# Shaping a minibinder against a Micrococcales solute-binding protein

A loop proline stands out at this site, its ring nestled among side chains from the binder's first helix. It belongs to the target, a solute-binding protein family 3/N-terminal domain-containing protein from Micrococcales.

Target sequence, possibly a single domain: MVASVLLAATLTGCGLRIPTDPEGTLDLIRARQTLRVGISHHPPRITATPPAPPTGPEIDLVHRYADHLGARITWTVDTEAALVEGLHHGRIDLVAAGLDTTSPWATEIGMTRAYQQEQTPDGTTRRYVMAVPAGENALLSDLERWLDQAVQENR

Starting binder, 64 residues: NPDYSFKKYLEKFLKYMTELLKLYLTQGAKSPEAKEIYEEEKKTQLDHFDRKYNNYLKAKKKEQ

Predicted complex (target, then binder):
Amino acid sequence: MVASVLLAATLTGCGLRIPTDPEGTLDLIRARQTLRVGISHHPPRITATPPAPPTGPEIDLVHRYADHLGARITWTVDTEAALVEGLHHGRIDLVAAGLDTTSPWATEIGMTRAYQQEQTPDGTTRRYVMAVPAGENALLSDLERWLDQAVQENR
Amino acid sequence: NPDYSFKKYLEKFLKYMTELLKLYLTQGAKSPEAKEIYEEEKKTQLDHFDRKYNNYLKAKKKEQ
Repeated sequence: MVASVLLAATLTGCGLRIPTDPEGTLDLIRARQTLRVGISHHPPRITATPPAPPTGPEIDLVHRYADHLGARITWTVDTEAALVEGLHHGRIDLVAAGLDTTSPWATEIGMTRAYQQEQTPDGTTRRYVMAVPAGENALLSDLERWLDQAVQENR
Repeated sequence: NPDYSFKKYLEKFLKYMTELLKLYLTQGAKSPEAKEIYEEEKKTQLDHFDRKYNNYLKAKKKEQ
């Protein structure tokens, strides 16, 4: 059941314009129809071994989000630190790198709320997040609402 | 550096919330759908603020 899809979609449409983010990332993604995604190798969620196309459940989720935006994906495979620099410099729109709520980058990025969690064999819990450029608040909201729906639909 | 990162976020947050309110006041009184969008976005951004502030406090503790 997707009865609340109207609420998620209305952020972009009927009756109220959402403010433009300082760098306008969401608007740019839609206008150029391209989502620039940074990833790191983090199996089994992300297998990123160029030149092969990336795979894994987090990659599948990013494909579905790009479809939601009407955008194709360009992938950048790099370390988390380099990807965070890419966010800061406006070269990367979204980072999906197996980040969790304990990320050392939490104060420097636009980190989503956790959209999925796993119990490790040690009994600790990892709470997975994605990242966008810090202060791109409309983009972060769109991503979070979409992730909530996407994870709920697959349950 | 947590103070610098949080100050930069706070400036962007306040600007965004101010613009959201301005857009609502010019459009929301005309449409119930606009009121719902405004309230939902406001709640979402306040939740973001709470998370950023908590991360800031954690970073300050690590400095001490």

All structures and binding outcomes here are computed predictions, not assay measurements. Binder helix 1 covers that proline, target P19, while helix 2 meets target residues A106 to R113 and N137 to R145. Each candidate adds mutations to the template, meaning the best design so far. Mutations always refer to the binder.

## 1. S5L

The S5L candidate is predicted to associate far less readily than the template. The small, polar serine in helix 1 rests against target T107, and with leucine the binder has no reliable placement. This spot may not accommodate a larger, hydrophobic side chain.

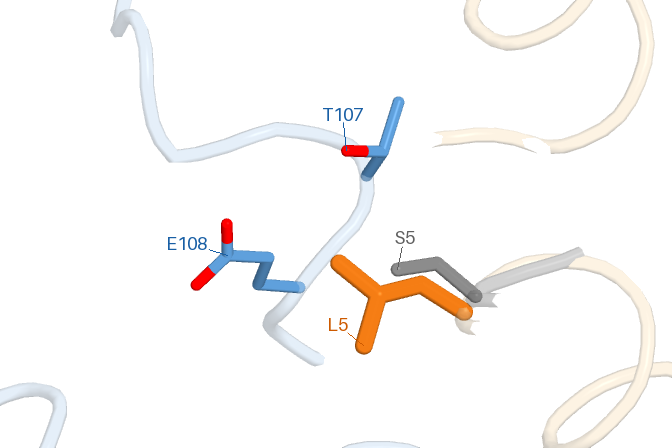
S5L overlaid on the template's pose, with the old side chain gray, the new one orange, and target T107 and E108 blue. The close-ups each come from a single predicted structure, whose polar contacts are dashed; only those that persist from model to model count as bonds in the text.

## 2. Q27E/K35R/K52Q

Versus the template, Q27E/K35R/K52Q is predicted to bind better. In helix 2, K52 hydrogen-bonds to the backbone of target A106, T107 and I109, whereas glutamine keeps only the I109 bond. Binder Q27 grazes target G15 and R17, but E27 has no steady partner here, nor does either residue at position 35. Elsewhere, binder Y9 gains target G135 and binder I37 loses target L16.

These contacts do not explain the gain, and no mutation can be credited alone. All three are carried forward.

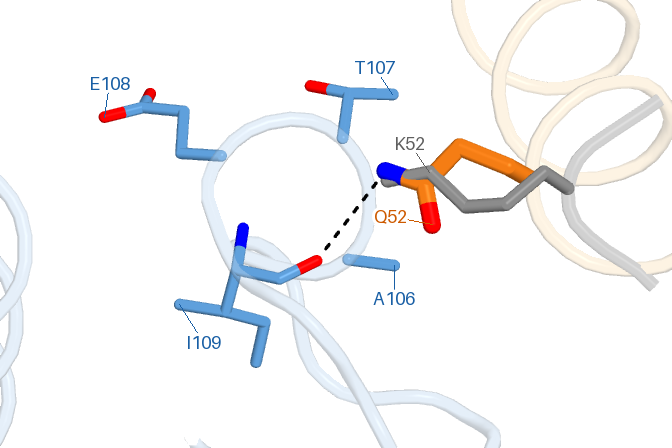
K52Q beside target A106, T107, E108 and I109.

## 3. K12F/Y16A/Q52L

If K12F/Y16A/Q52L is introduced, binding is expected to weaken sharply. In helix 1, K12 lies against target P22 and G135 and bonds to the A134 backbone, while binder Y16 covers target P19, N137 and A138. The mutations remove the tyrosine ring and the hydrogen-bonding groups at binder positions 12 and 52. Any of these losses could explain why no dependable complex emerges.

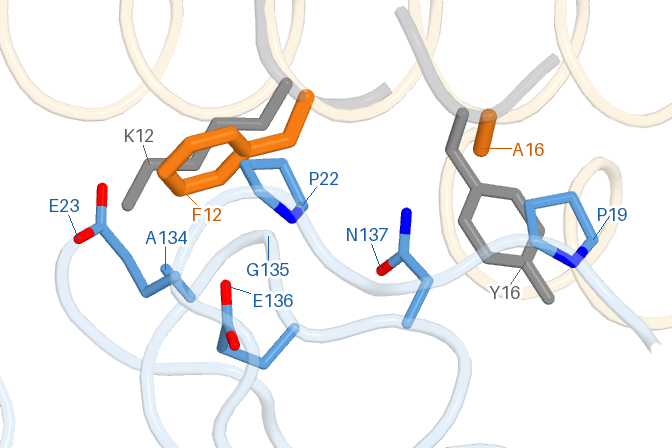
K12F and Y16A overlaid on the template's pose, near target P19, P22, A134, G135 and N137.

## 4. A34L/Q52V/N55F

The A34L/Q52V/N55F candidate is modelled as associating much less readily. In the template's helix 2, A34 has no steady partner, Q52 bonds to the backbone of target I109, and binder N55 touches target A106. The candidate's placement is uncertain. Hydrophobic replacements may suit the target's polar backbone poorly, though their effects cannot be separated.

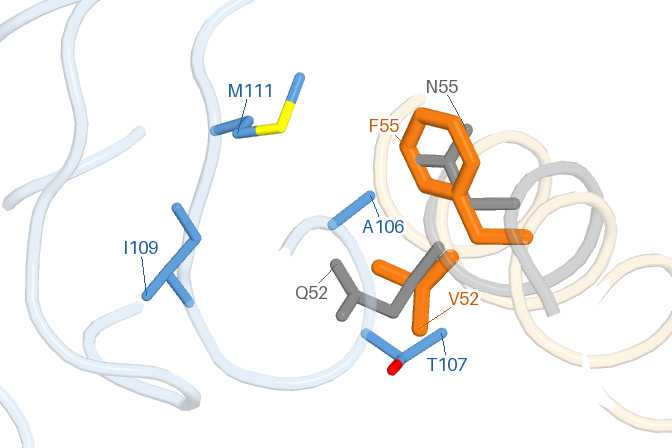
N55F and Q52V with target A106, T107, I109 and M111.

## 5. Y16D/E19I/Q45Y

Compared with the template, Y16D/E19I/Q45Y has far worse predicted binding. Binder Y16 and E19 both lean on target P19, and binder Q45 hydrogen-bonds to target N137 and S141. No convincing arrangement survives the mutations. Aspartate puts a charge where a ring covered the proline, and tyrosine may be too bulky for position 45, but neither is tested alone.

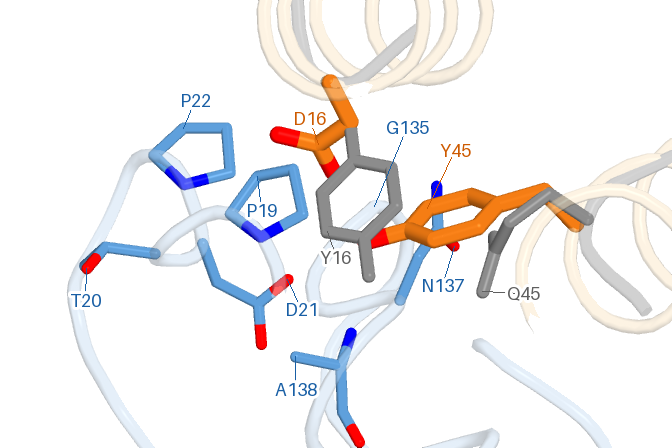
Q45Y and Y16D overlaid on the template's pose, near target P19, D21, N137 and A138.

## 6. H48K

With H48K, predicted binding falls steeply. The histidine in helix 2 sits against target L140, S141 and E144 and hydrogen-bonds to E144. Lysine could in principle pair with that glutamate, yet the candidate finds no clear binding position. The compact ring probably supplies a fit that a flexible, charged chain cannot.

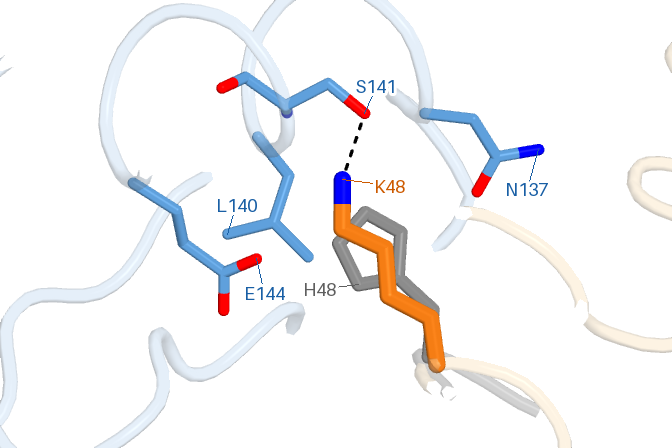
H48K facing target N137, L140, S141 and E144.

## 7. R51T

The R51T candidate is expected to associate far less readily than the template. Binder R51, in helix 2, forms a salt bridge with target E144 and lies against target R113 despite their like charges. Threonine removes that possible repulsion, but the binder no longer docks reliably. Arginine's reach and salt bridge appear to outweigh the cost of a positive neighbour.

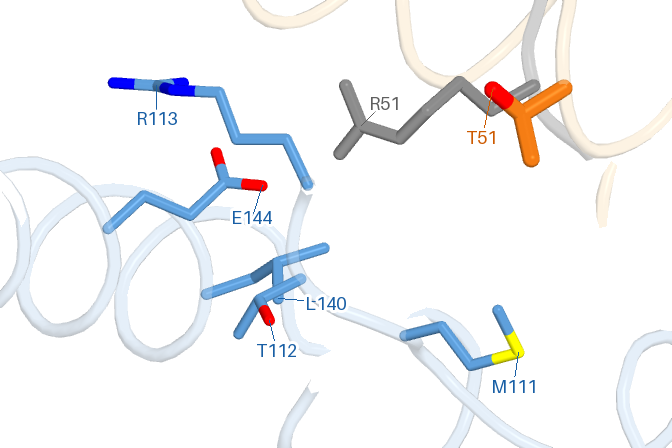
R51T among target M111, T112, R113, L140 and E144.

## 8. N55W/Y56H

Against the template, N55W/Y56H is predicted to bind much worse. Tryptophan extends the contact at binder position 55 from target A106 to T101 and M111 as well. Binder position 56 only brushes target T107, before and after. The wider contact does not explain the decline, and either mutation could be responsible.

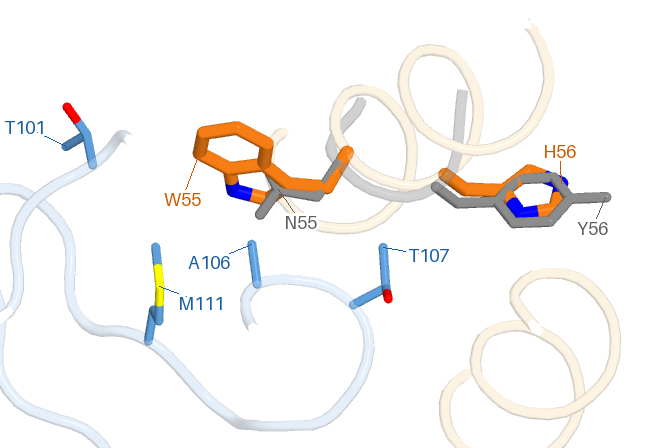
N55W and Y56H beside target T101, A106, T107 and M111.

## 9. E41Q/Q52T/Y56T

Introducing E41Q/Q52T/Y56T greatly weakens computed binding. Binder E41, in helix 2, touches target I18, hydrogen-bonds to S141 and forms a salt bridge with R145. Neutral glutamine cannot keep that charge pairing, and the shorter threonine at binder position 52 may not reach target I109. Both explanations are tentative, since the candidate has no trustworthy bound structure.

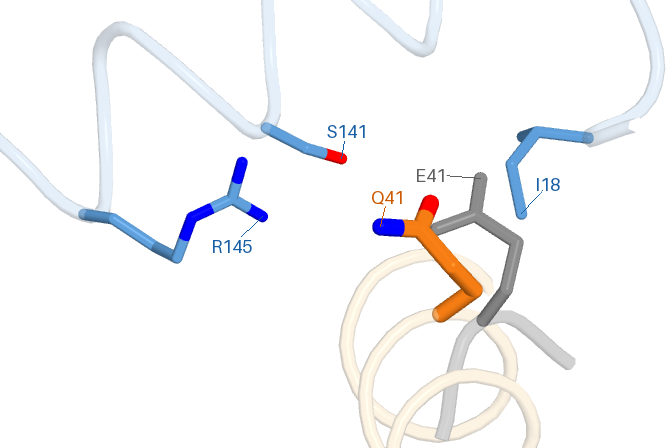
E41Q with target I18, S141 and R145.

## 10. K12A/R51I

The K12A/R51I candidate associates far less readily in the prediction. Alanine lacks the reach of binder K12 toward target P22, A134 and G135, and isoleucine cannot form a salt bridge with target E144. The binder's position becomes uncertain. Candidate 7 suggests that losing R51 could be enough, so the cost of K12A is unknown.

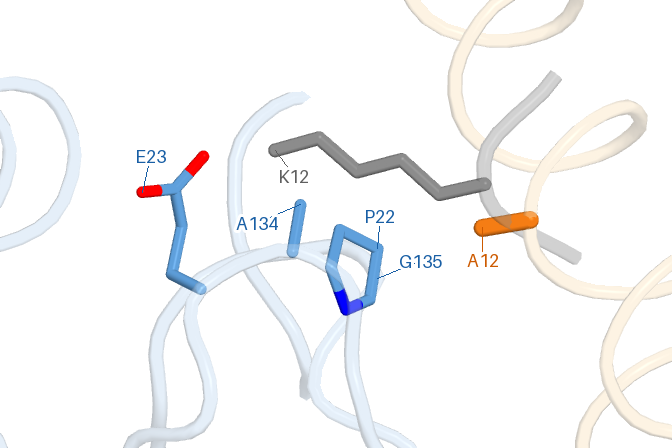
K12A near target P22, E23, A134 and G135.

## 11. M17F

Versus the template, M17F is predicted to bind better. Neither residue at this helix 1 position makes steady contact with the target, so the effect is probably indirect, perhaps through packing between the binder's helices. Binder I37 regains target L16, and binder R51 adds a hydrogen bond to the backbone of target M111. Meanwhile, binder K12 loses its bond to target A134, and binder E41 leaves target I18. M17F joins the template.

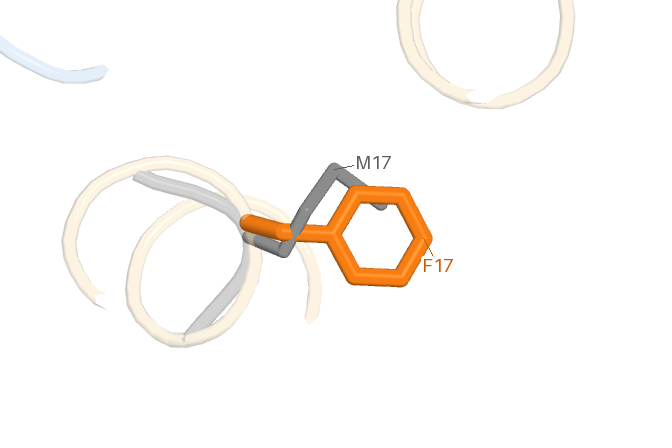
M17F, with no target residue close enough to be drawn.

## 12. R51M

If R51M is introduced, binding is expected to weaken greatly. Methionine only skims target M111, T112 and R113, without arginine's bond to the M111 backbone or its salt bridge to E144. Binder S5 and Y9 also lose contacts with target E108 and G135, respectively. Since even a long side chain does not substitute, arginine's charged, hydrogen-bonding tip is probably what matters.

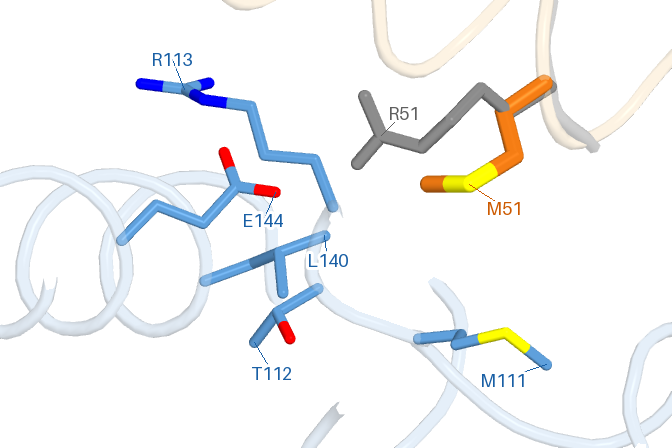
R51M among target M111, T112, R113, L140 and E144.

## 13. E27W/H48Q/N55D

The E27W/H48Q/N55D candidate is predicted to associate much less readily. In the current template, binder E27 forms a salt bridge with target R17, which tryptophan cannot make. H48Q removes the ring lying against target L140 and E144, and N55D introduces a charge at the position facing target A106. No reliable complex results, and each change may contribute.

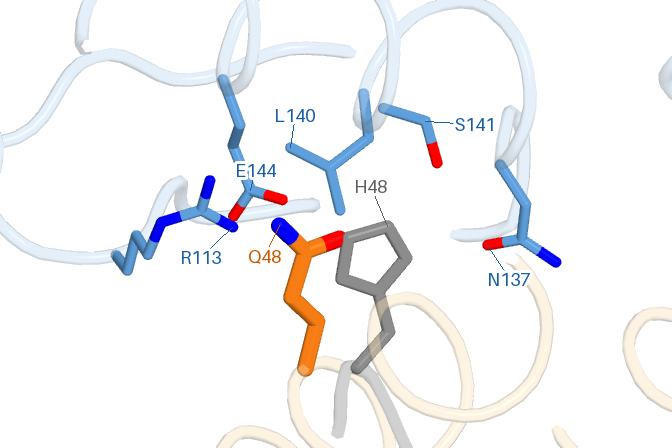
H48Q overlaid on the template's pose, with target R113, N137, L140, S141 and E144.

## 14. E19D/E27M

Relative to the template, E19D/E27M has worse predicted binding. The shorter aspartate in helix 1 still touches target P19. Methionine trades the salt bridge with target R17 for glancing contact with G15 and L16, and binder L23 also loses target R17. A looser hold on that arginine is a plausible cause, although E19D may share responsibility.

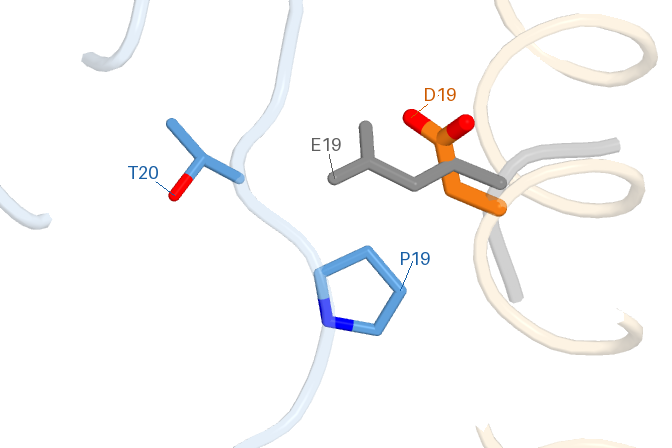
E19D beside target P19 and T20.

## 15. K42I/T44I

With K42I/T44I, binding is predicted to improve. In helix 2, T44 only grazes target S141 and E144, whereas isoleucine settles against S141 and R145. Binder position 42 has no steady target contact either way. Binder K12 gains a salt bridge with target E23 and binder Y16 reaches target D21, while binder S5, Y9 and Q45 give up some contact.

Isoleucine's larger nonpolar surface may fit well against the target helix, but its effect is not isolated from K42I. Both mutations enter the template.

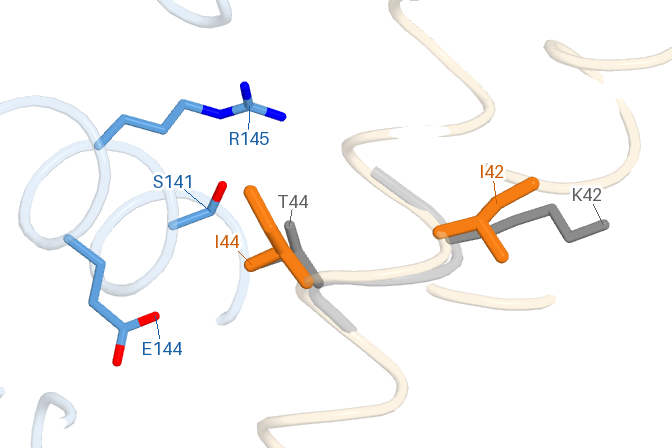
T44I and K42I with target S141, E144 and R145.

## 16. Y38A/N55W

The Y38A/N55W candidate is modelled as associating far less readily. Binder Y38, in helix 2, lies against target L16 and hydrogen-bonds to the R17 backbone, and alanine does neither. Binder L23 loses target R17 too. Tryptophan keeps target A106 and adds M111. Releasing the target loop may be costly, but N55W also appears in candidate 8 and could itself be harmful.

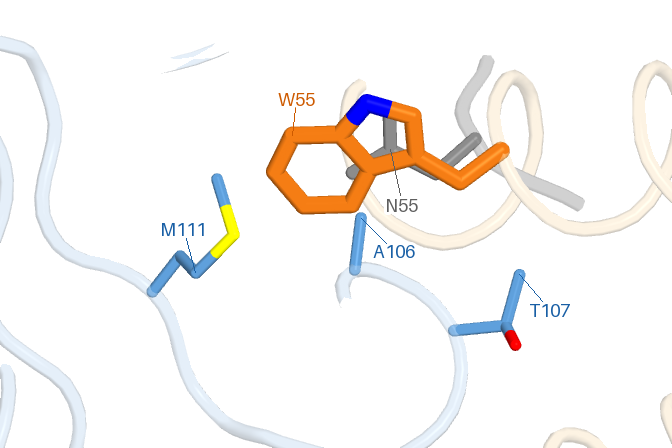
N55W beside target A106, T107 and M111.

## 17. Y9T/N55T

Versus the template, Y9T/N55T is expected to bind far worse. Binder Y9, in helix 1, lightly touches target G135 and N137, while its replacement has no steady partner. Threonine at binder position 55 keeps target A106 and adds T107. The binder's K12 salt bridge to target E23 and its Y16 contact with target D21 disappear, although K12 regains target A134. The modest local changes do not readily explain so large a drop.

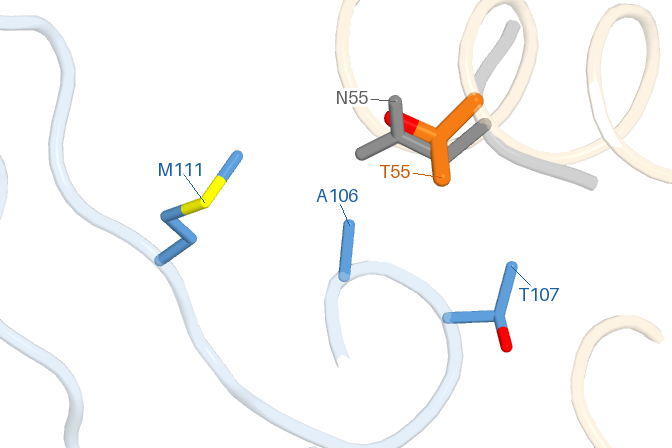
N55T beside target A106, T107 and M111.

## 18. Y38L/E41T/R51D

If Y38L/E41T/R51D is introduced, predicted binding weakens sharply. The mutations remove the groups that bond to the backbone of target R17 and form salt bridges with target R145 and E144. Aspartate might attract target R113, but it is short and could repel E144. The candidate has no settled placement, consistent with losing several anchors at once.

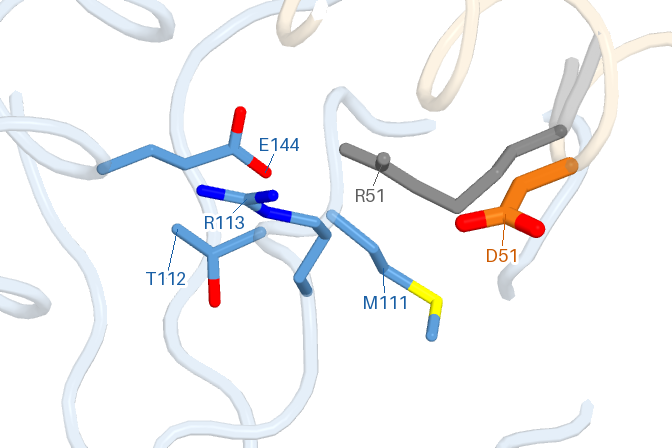
R51D among target M111, T112, R113 and E144.

## The resulting design

Candidate 15 is the best overall, carrying M17F/Q27E/K35R/K42I/T44I/K52Q. It is predicted to bind far better than the starting design, and its interface is modelled with confidence.

Final sequence: NPDYSFKKYLEKFLKYFTELLKLYLTEGAKSPEAREIYEEEIKIQLDHFDRQYNNYLKAKKKEQ

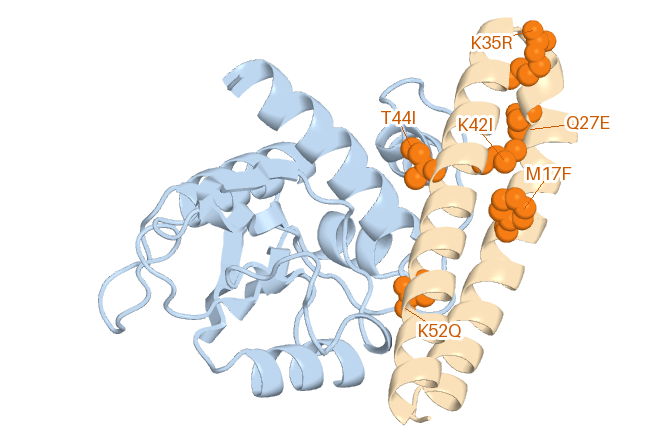
The whole final complex, with the target pale blue, the binder pale orange, and side chains that differ from the start as orange spheres.

## What this target wants from a binder

The predictions favor specific polar side chains on binder helix 2. Single mutations give the clearest support to histidine at 48 and arginine at 51, both engaging target E144. Less directly, they favor glutamate at 41 opposite target R145, glutamine at 45 for the backbone of target N137, and isoleucine at 44 against the same target helix.

Along the target loop from L16 to E23, the favored binder offers aromatic Y16 and Y38, aliphatic L20, L23 and I37, and a positive K12, though none is tested alone. Positions away from the interface also count: phenylalanine at binder position 17 improves predicted binding with no steady target contact.

The predictions disfavor leucine at binder position 5, lysine at 48, and every replacement tried at 51. They also support keeping binder N55, although it is only ever changed alongside other residues. Extra contact there never comes with better predicted binding, so a larger footprint alone is a poor reason to keep a mutation.